A lone tryptophan, the only one in the target's sequence, sits on a helix at a site formed by helices, strands and a proline-rich loop. The target is an antibiotic biosynthesis monooxygenase from a Phycisphaerales bacterium, possibly just one domain of it, and the binder is a nanobody. Every structure and binding effect described here is a model's prediction, and none is an experimental finding.

Target sequence: MPAAFDFMAPSVSLHLRIRLAPGRRDDFFAFLREAIPFYESPGGIRIELLANSADDHRFIEVVHYATERAYELDQKRVSDDPTMKQFLARWRSFLAEPPIVETYRRHTT

Starting nanobody: QVQLQESGGGLVQAGGSLRLSCAASGNTSSTDRMGWYRQAPGKEREFVAAISIRGGTDYADSVKGRFTISRDNAKNTVYLQMNSLKPEDTAVYYCASGGGFYWGQGTQVTVSS

Predicted structure:
């Protein structure tokens, strides 16, 4: 069974707000089907793709981390893992502009 | 977007020290994790050190014990204290944030023997 992640209480959520280059939507979706299993493979990581309601080339990838440790380890993988570096280079190639990257942590009300 | 401005590079003799600074301005929503990379001529850019907004640090093995990363969250500024410098530390040092998606222009560090 793949590792299950319950969206009820992620500790950290990374938002990657992007705009795709013209004509690259289908290739991008095929890329994500390949890449997301690798992104999620360490466990404690779950990725959602949110589509903008008005612009079909704008998306937010939301990366949920179950724990702060999972987030820190994934940031190290982004820096150090050759396979992750290759995936991120391919990911970047679909974008019309640099992504907007924001990190959110659970806040009590 | 975020703007990253490095400073503090220069020429120093082996065994010396330098302190690099990286000030983030503009849209600083992408500064949760900031770090330093370096690139020597003819080589790939390599990771040096990173620090999260909560203070967690990571270092490349080649710099552990010699370099110290720190940050001032109120100023959105990250520092790299480089001690016991060696000629192989010679490189352009780049500040990065946003998971490596935002980069400064780089500052040259040259360590002479």
């Amino acid at each position: 069974m793949p590792a299950a992640f319950d969206f009820m209480a992620p500790s950290v959520s990374l938002h990657l707000r992007i705009r795709l280059a013209p004509g690259r939507r289908d290739d991008f979706f095929a890329f994500l089907r390949e890449a997301i299993p690798f992104y999620e493979s360490p466990g404690g990581i779950r990725i959602e793709l949110l589509a903008n309601s008005a612009d079909d080339h704008r998306f937010i990838e939301v990366v949920h981390y179950a724990t702060e440790r999972a987030y820190e380890l994934d940031q190290k993988r982004v820096s150090d893992d050759p396979t992750m570096k290759q995936f991120l280079a391919r990911w970047r190639s679909f974008l019309a502009e640099p992504p907007i990257v924001e990190t959110y942590r659970r806040h009590t009300t | 977007q975020v703007q990253l401005q490095e400073s503090g590079g220069g020429l120093v003799q082996a065994g010396g020290s330098l302190r690099l600074s990286c000030a983030a301005s503009g849209n600083t929503s992408s500064t949760d994790r900031m770090g330093w990379y370096r690139q020597a001529p003819g080589k790939e850019r390599e990771f040096v050190a990173a620090i999260s907004i909560r203070g967690g640090t990571d270092y490349a093995d080649s710099v552990k014990g010699r370099f110290t990363i720190s940050r001032d969250n109120a100023k959105n500024t990250v520092y790299l204290q480089m001690n016991s410098l060696k000629p192989e530390d010679t490189a352009v040092y780049y500040c990065a944030s946003g998971g490596g998606f935002y980069w400064g222009q780089g500052t040259q560090v040259t360590v002479s023997s």

Numbering runs sequentially along each chain, without an antibody scheme. Swaps are always in the binder. Each variant is built on and compared with the reference, the best design so far.

## Variant 1: R54F, G100L

In the binder's CDR2, Arg54 lies against the target's Arg105, two positive charges side by side, while Gly100 in CDR3 has no steady partner. Replacing them with phenylalanine and leucine is predicted to be damaging. The variant cannot be placed reliably, so removing a repulsion is not enough here, and either swap could be responsible.

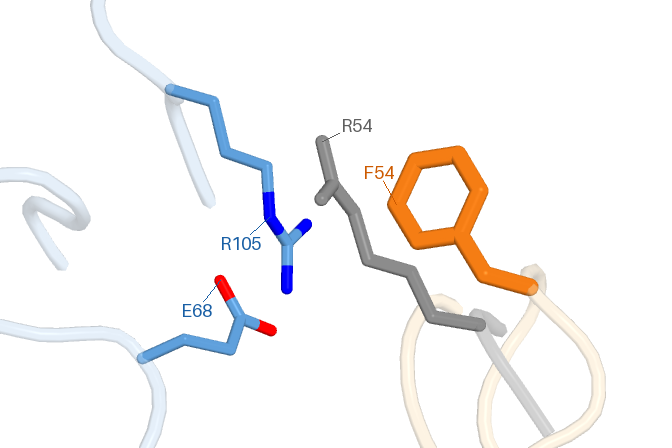
R54F near the target's Glu68 and Arg105, with the old side chain gray, the new one orange and target residues blue. These views use one predicted model apiece and draw its polar contacts as dashes; a bond that most other predictions lack is treated as absent in the text.

## Variant 2: D32N, G99F

Asp32 in CDR1 hydrogen-bonds to the target's Tyr71, touches its Thr103 and forms a salt bridge with its Arg105. The binder's Gly99 only grazes target residues Gln75 and Val78. The predicted effect of the two swaps is negative, and the binding mode becomes uncertain. Asparagine gives up the charge pair, and a rigid ring may crowd the glycine's space.

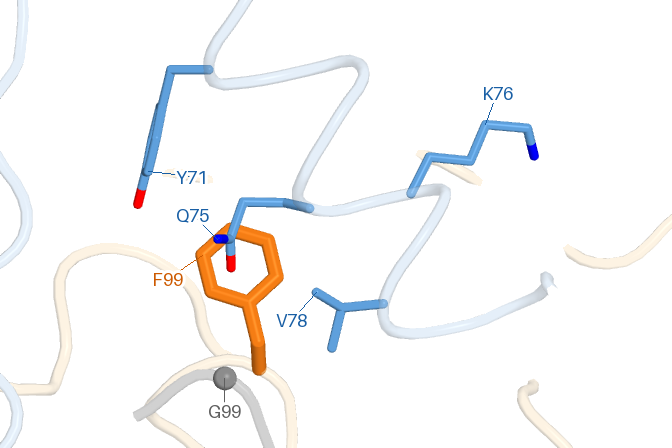
G99F laid onto the reference pose, with the target's Tyr71, Gln75, Lys76 and Val78.

## Variant 3: R33Q, S52H, R54Y

The binder's Arg33 rests on the target's Gln75, Ser52 hydrogen-bonds to the target's Glu72, and Arg54 adjoins the target's Arg105. Changing all three is predicted to be damaging. No dependable complex emerges, perhaps because two swaps disturb contacts with the same helix.

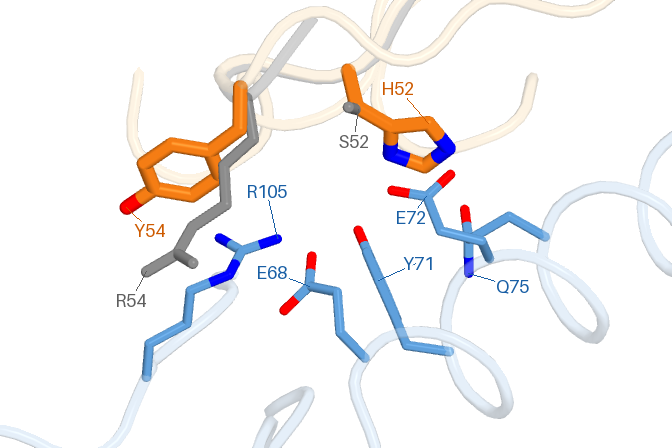
R54Y and S52H laid onto the reference pose, near the target's Glu68, Glu72 and Arg105.

## Variant 4: S29N, R33N, R54K

Ser29 in CDR1 hydrogen-bonds to the target's Glu102. It changes along with the two binder arginines that meet the target's Gln75 and Arg105. The predicted effect is negative, with no clear placement. Lysine retains the positive charge at 54, and asparagine at 33 may be too short to reach the helix.

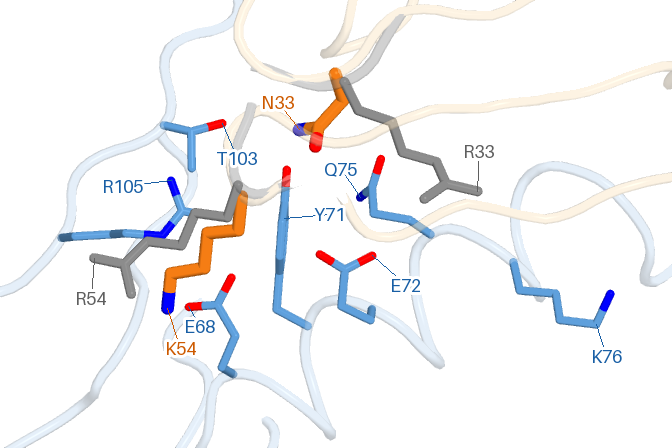
R33N and R54K laid onto the reference pose, near the target's Glu72, Gln75 and Arg105.

## Variant 5: S52K

On its own, the binder's Ser52, which hydrogen-bonds to the target's Glu72, becomes lysine. The swap is predicted to be damaging and leaves the orientation unresolved. Although lysine could in principle pair with glutamate, the position probably suits a short polar side chain better.

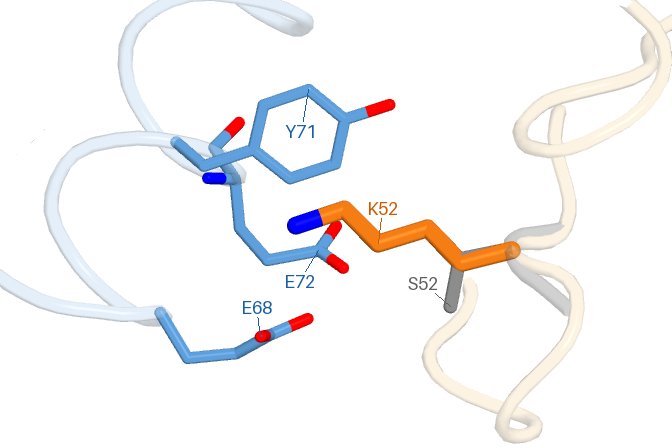
S52K laid onto the reference pose, beside the target's Glu68, Tyr71 and Glu72.

## Variant 6: G99L, G100E

Both CDR3 glycines gain side chains, where Gly99 only brushed the target's Gln75 and Val78 and Gly100 had no consistent contact. The pair is predicted to be advantageous and becomes the reference.

The binder's Leu99 reaches target residues Leu14, Leu16 and Val78. Its Glu100 leans on that valine and hydrogen-bonds to the backbone of the target's Ser79, while Ser29 loses its bond to the target's Glu102. Burying leucine among greasy side chains is a plausible source of the gain, though neither swap is tested alone.

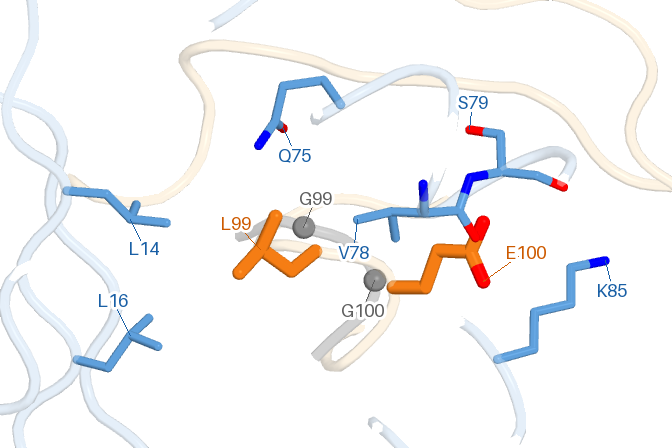
G99L and G100E with the target's Leu14, Leu16, Val78 and Ser79.

## Variant 7: S29H, R33T, F101G

In this reference, Ser29 touches the target's Glu102, and Arg33 lies along the target's Gln75 and bonds to its Ser79. Phe101 in CDR3 sits against target residues Trp91, Arg92 and Pro99. Swapping all three is predicted to be severely damaging, and no convincing complex forms. Losing the whole ring at 101 probably costs nonpolar contact, but the other swaps may contribute.

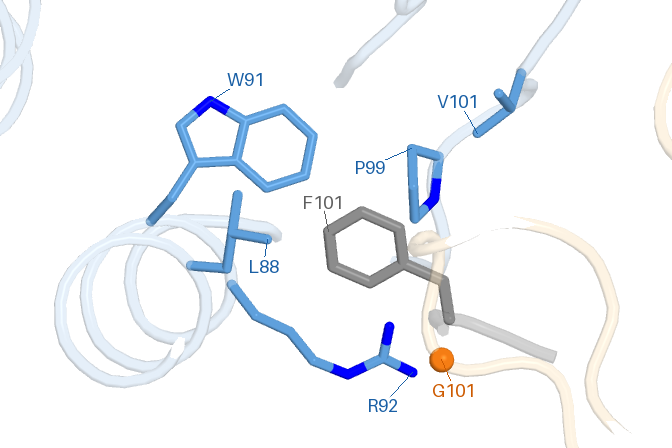
F101G laid onto the reference pose, with the target's Trp91, Arg92 and Pro99.

## Variant 8: D32Q, F101L

Glutamine replaces the binder's Asp32, the partner of the target's Tyr71, Thr103 and Arg105. Leucine replaces its Phe101 beside the target's tryptophan. The predicted effect is strongly negative, and the placement is unreliable. Leucine may be a poor substitute for a flat ring, or glutamine too long for its niche.

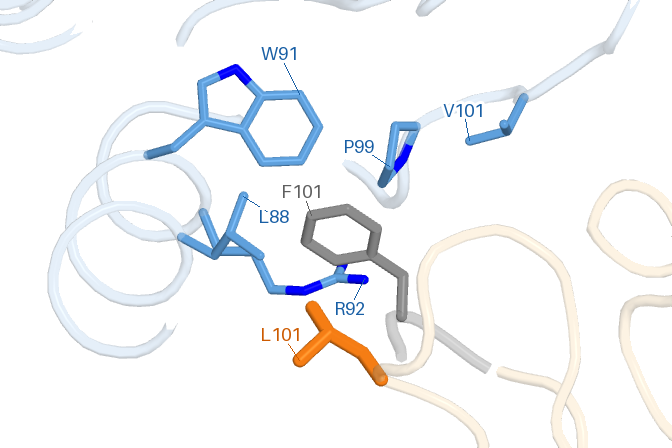
F101L among the target's Leu88, Trp91, Arg92 and Pro99.

## Variant 9: S30I, R33H, Y102I

The binder's Ser30 and Tyr102 hydrogen-bond to the target's backbone at Val101 and Pro99 respectively, and Arg33 engages the target's Gln75 and Ser79. Together these swaps are predicted to be very damaging. The pose is indeterminate, possibly because polar contacts are disturbed on both sides of the site at once.

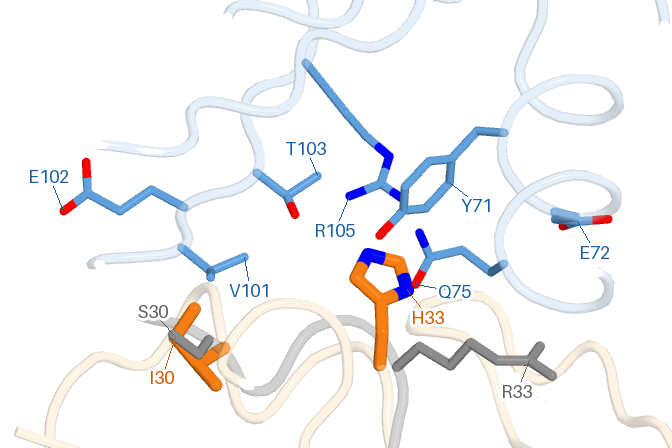
R33H and S30I laid onto the reference pose, near the target's Gln75, Val101 and Glu102.

## Variant 10: Y102L

Here only the binder's Tyr102 changes, a residue that covers the target's Val101 and bonds to the backbone of its Pro99. Leucine is predicted to be damaging, with no settled binding mode. It lacks both the ring and the hydroxyl, and this variant cannot say which matters.

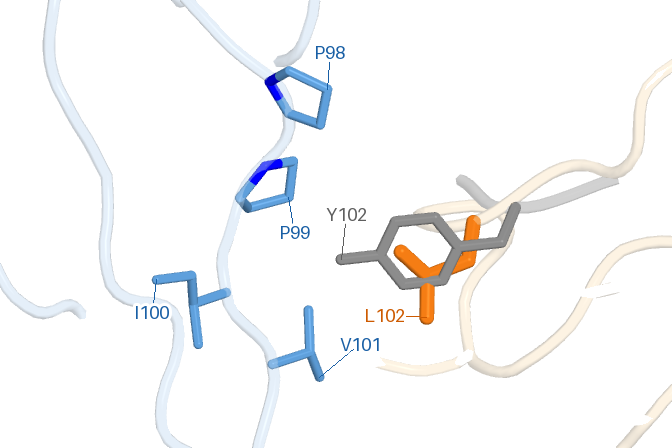
Y102L beside the target's Pro98, Pro99, Ile100 and Val101.

## Variant 11: R54Y

The binder's Arg54 now forms a salt bridge with the target's Glu68 while still pressed against its Arg105. Tyrosine is predicted to be tolerated, with essentially no change, and the reference stays.

Tyr54 hydrogen-bonds to the same glutamate. The binder's Asn27 and Ser29 gain bonds to the target's Val101 and Thr103 respectively, while Asp32 stops resting on that threonine. Losing an attraction and a repulsion together may roughly balance out.

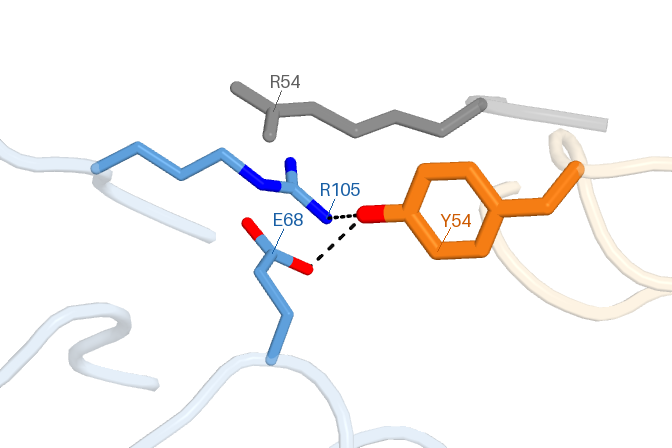
R54Y with the target's Glu68 and Arg105.

## Variant 12: S30P, D32N, F101L

The binder's Ser30 bonds to the backbone of the target's Val101, Asp32 pairs with the target's Arg105, and Phe101 meets the target's Trp91, Arg92 and Pro99. The predicted effect of replacing them is sharply negative, and the complex is poorly defined. Proline may distort CDR1, and leucine at 101 is again a suspect, though never isolated.

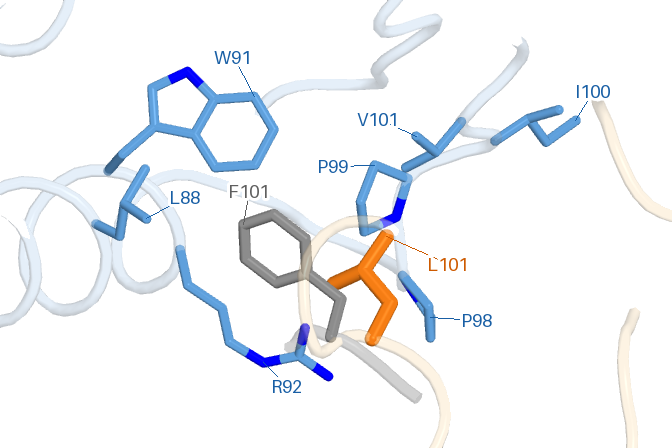
F101L laid onto the reference pose, with the target's Trp91, Arg92 and Pro99.

## Variant 13: S29K, R54Y, Y102L

Two earlier swaps return, at the binder residues facing the target's Glu68 and Arg105 and its Pro99 and Val101. Lysine also replaces Ser29 beside the target's Glu102. The combination is predicted to be highly damaging and yields no trustworthy placement. Their single-swap results point to Y102L more than R54Y, and the lysine may add to the loss.

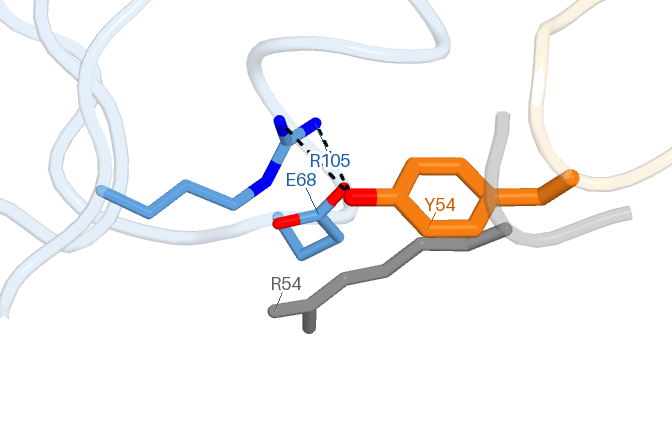
R54Y next to the target's Glu68 and Arg105.

## Variant 14: D32N, R54F, F101Y

The binder's Asp32 and Arg54 hold salt bridges to the target's Arg105 and Glu68 respectively, and its Phe101 lies against the target's Trp91, Arg92 and Pro99. With all three swapped, the predicted effect is positive, and this becomes the reference.

Asn32 touches the target's Glu102 and hydrogen-bonds to the side chain and backbone of its Thr103. Phe54 spreads across target residues Val12, Glu68, Tyr71, Thr103 and Arg105, and Tyr101 meets target residues Arg92, Leu95, Pro98 and Pro99. The binder's Leu99 trades the target's Val78 for Leu88.

Broad ring contacts seem to outweigh the lost salt bridges, but no swap can take sole credit. D32N and R54F both appeared in damaging combinations earlier, so context probably matters.

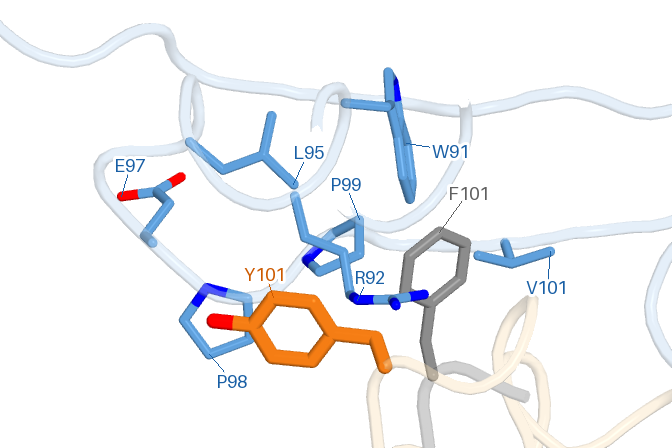
F101Y with the target's Trp91, Arg92, Leu95, Pro98 and Pro99.

## Variant 15: Y102F

The binder's Tyr102, now resting on the target's Pro98 and bonded to the backbone of its Pro99, loses its hydroxyl. This is predicted to be advantageous and is carried forward. Phe102 keeps the Pro98 contact without the hydrogen bond, so the contacts do not explain the gain. Alongside the leucine result on an earlier reference, it suggests that the ring is what counts.

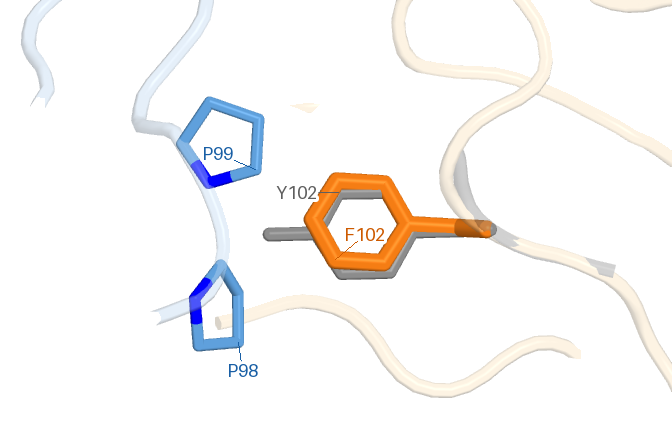
Y102F against the target's Pro98 and Pro99.

## Variant 16: N32F, E100Y

In the current reference, the binder's Asn32 hydrogen-bonds to the backbone of the target's Val101, and its Glu100 touches the target's Val78. Putting rings at both is predicted to be severely damaging.

Phe32 touches the target's Val101 without bonding to it. Tyr100 keeps the Val78 contact and bonds to the target's Ser79, and the binder's Leu99 regains Val78. The added contacts do not account for so large a loss, which may come from leaving a backbone group without its partner.

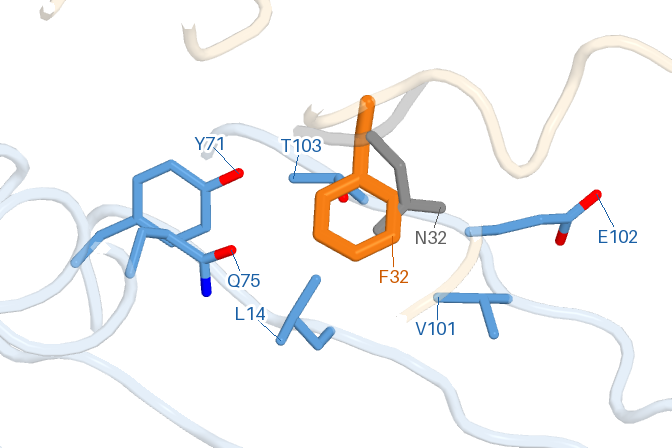
N32F near the target's Tyr71, Val101, Glu102 and Thr103.

## Variant 17: F54L, L99M

The binder's Phe54 covers the patch around the target's Tyr71, and its Leu99 nestles against the target's Leu16, Leu88 and Trp91. Both replacements are hydrophobic. The predicted effect is strongly negative, and the binding mode is lost in uncertainty. Shape probably matters at one or both positions, since leucine covers less than a ring and methionine is more flexible than leucine.

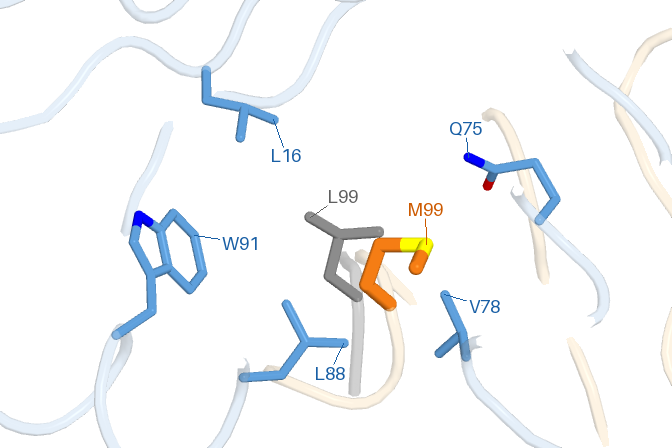
L99M laid onto the reference pose, with the target's Leu16, Leu88 and Trp91.

## Variant 18: T31I, N32D, E100G

Thr31 in CDR1, which has no steady contact, becomes isoleucine. Asn32 and Glu100, partners of the target's Val101 backbone and Val78, revert to their starting identities. This is predicted to be very damaging, with no reliable placement. Aspartate cannot donate a side-chain hydrogen bond and glycine may loosen CDR3, although the three effects cannot be separated.

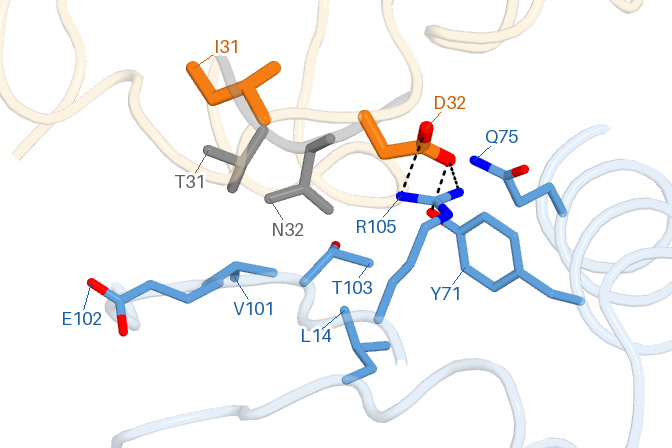
N32D and T31I near the target's Tyr71, Val101, Thr103 and Arg105.

## What this target wants

The best design is variant 15, which carries D32N, R54F, G99L, G100E, F101Y and Y102F. It is predicted to bind far better than the start, and its interface is modelled with confidence.

Final nanobody: QVQLQESGGGLVQAGGSLRLSCAASGNTSSTNRMGWYRQAPGKEREFVAAISIFGGTDYADSVKGRFTISRDNAKNTVYLQMNSLKPEDTAVYYCASGLEYFWGQGTQVTVSS

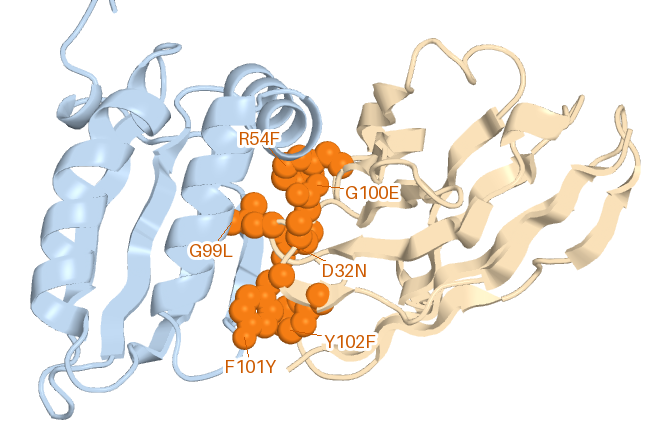
The final complex, with the target pale blue, the binder pale orange and side chains that differ from the start as orange spheres.

The predictions favor a binder that covers two largely nonpolar patches. In CDR3, they favor leucine at 99 against the target's Leu16, Leu88 and Trp91, and aromatic rings at 101 and 102 along the target's proline-rich loop. In CDR2, they favor phenylalanine at 54, joined by Ile53, over the target's Tyr71 and Thr103.

Around these patches, the favored side chains are polar: asparagine at 32 for the target's strand backbone, serine at 52 for its Glu72, arginine at 33 for its Gln75 and Ser79, and glutamate at 100 beside its Val78. In the final model, the binder's Asp58 also pairs with the target's Lys76.

The clearest swaps to avoid are lysine at 52 and leucine at 102, each predicted to be damaging alone. Replacing Arg33, removing the ring at 101, putting rings at both 32 and 100, and combining F54L with L99M are also disfavored, though that evidence comes only from grouped swaps.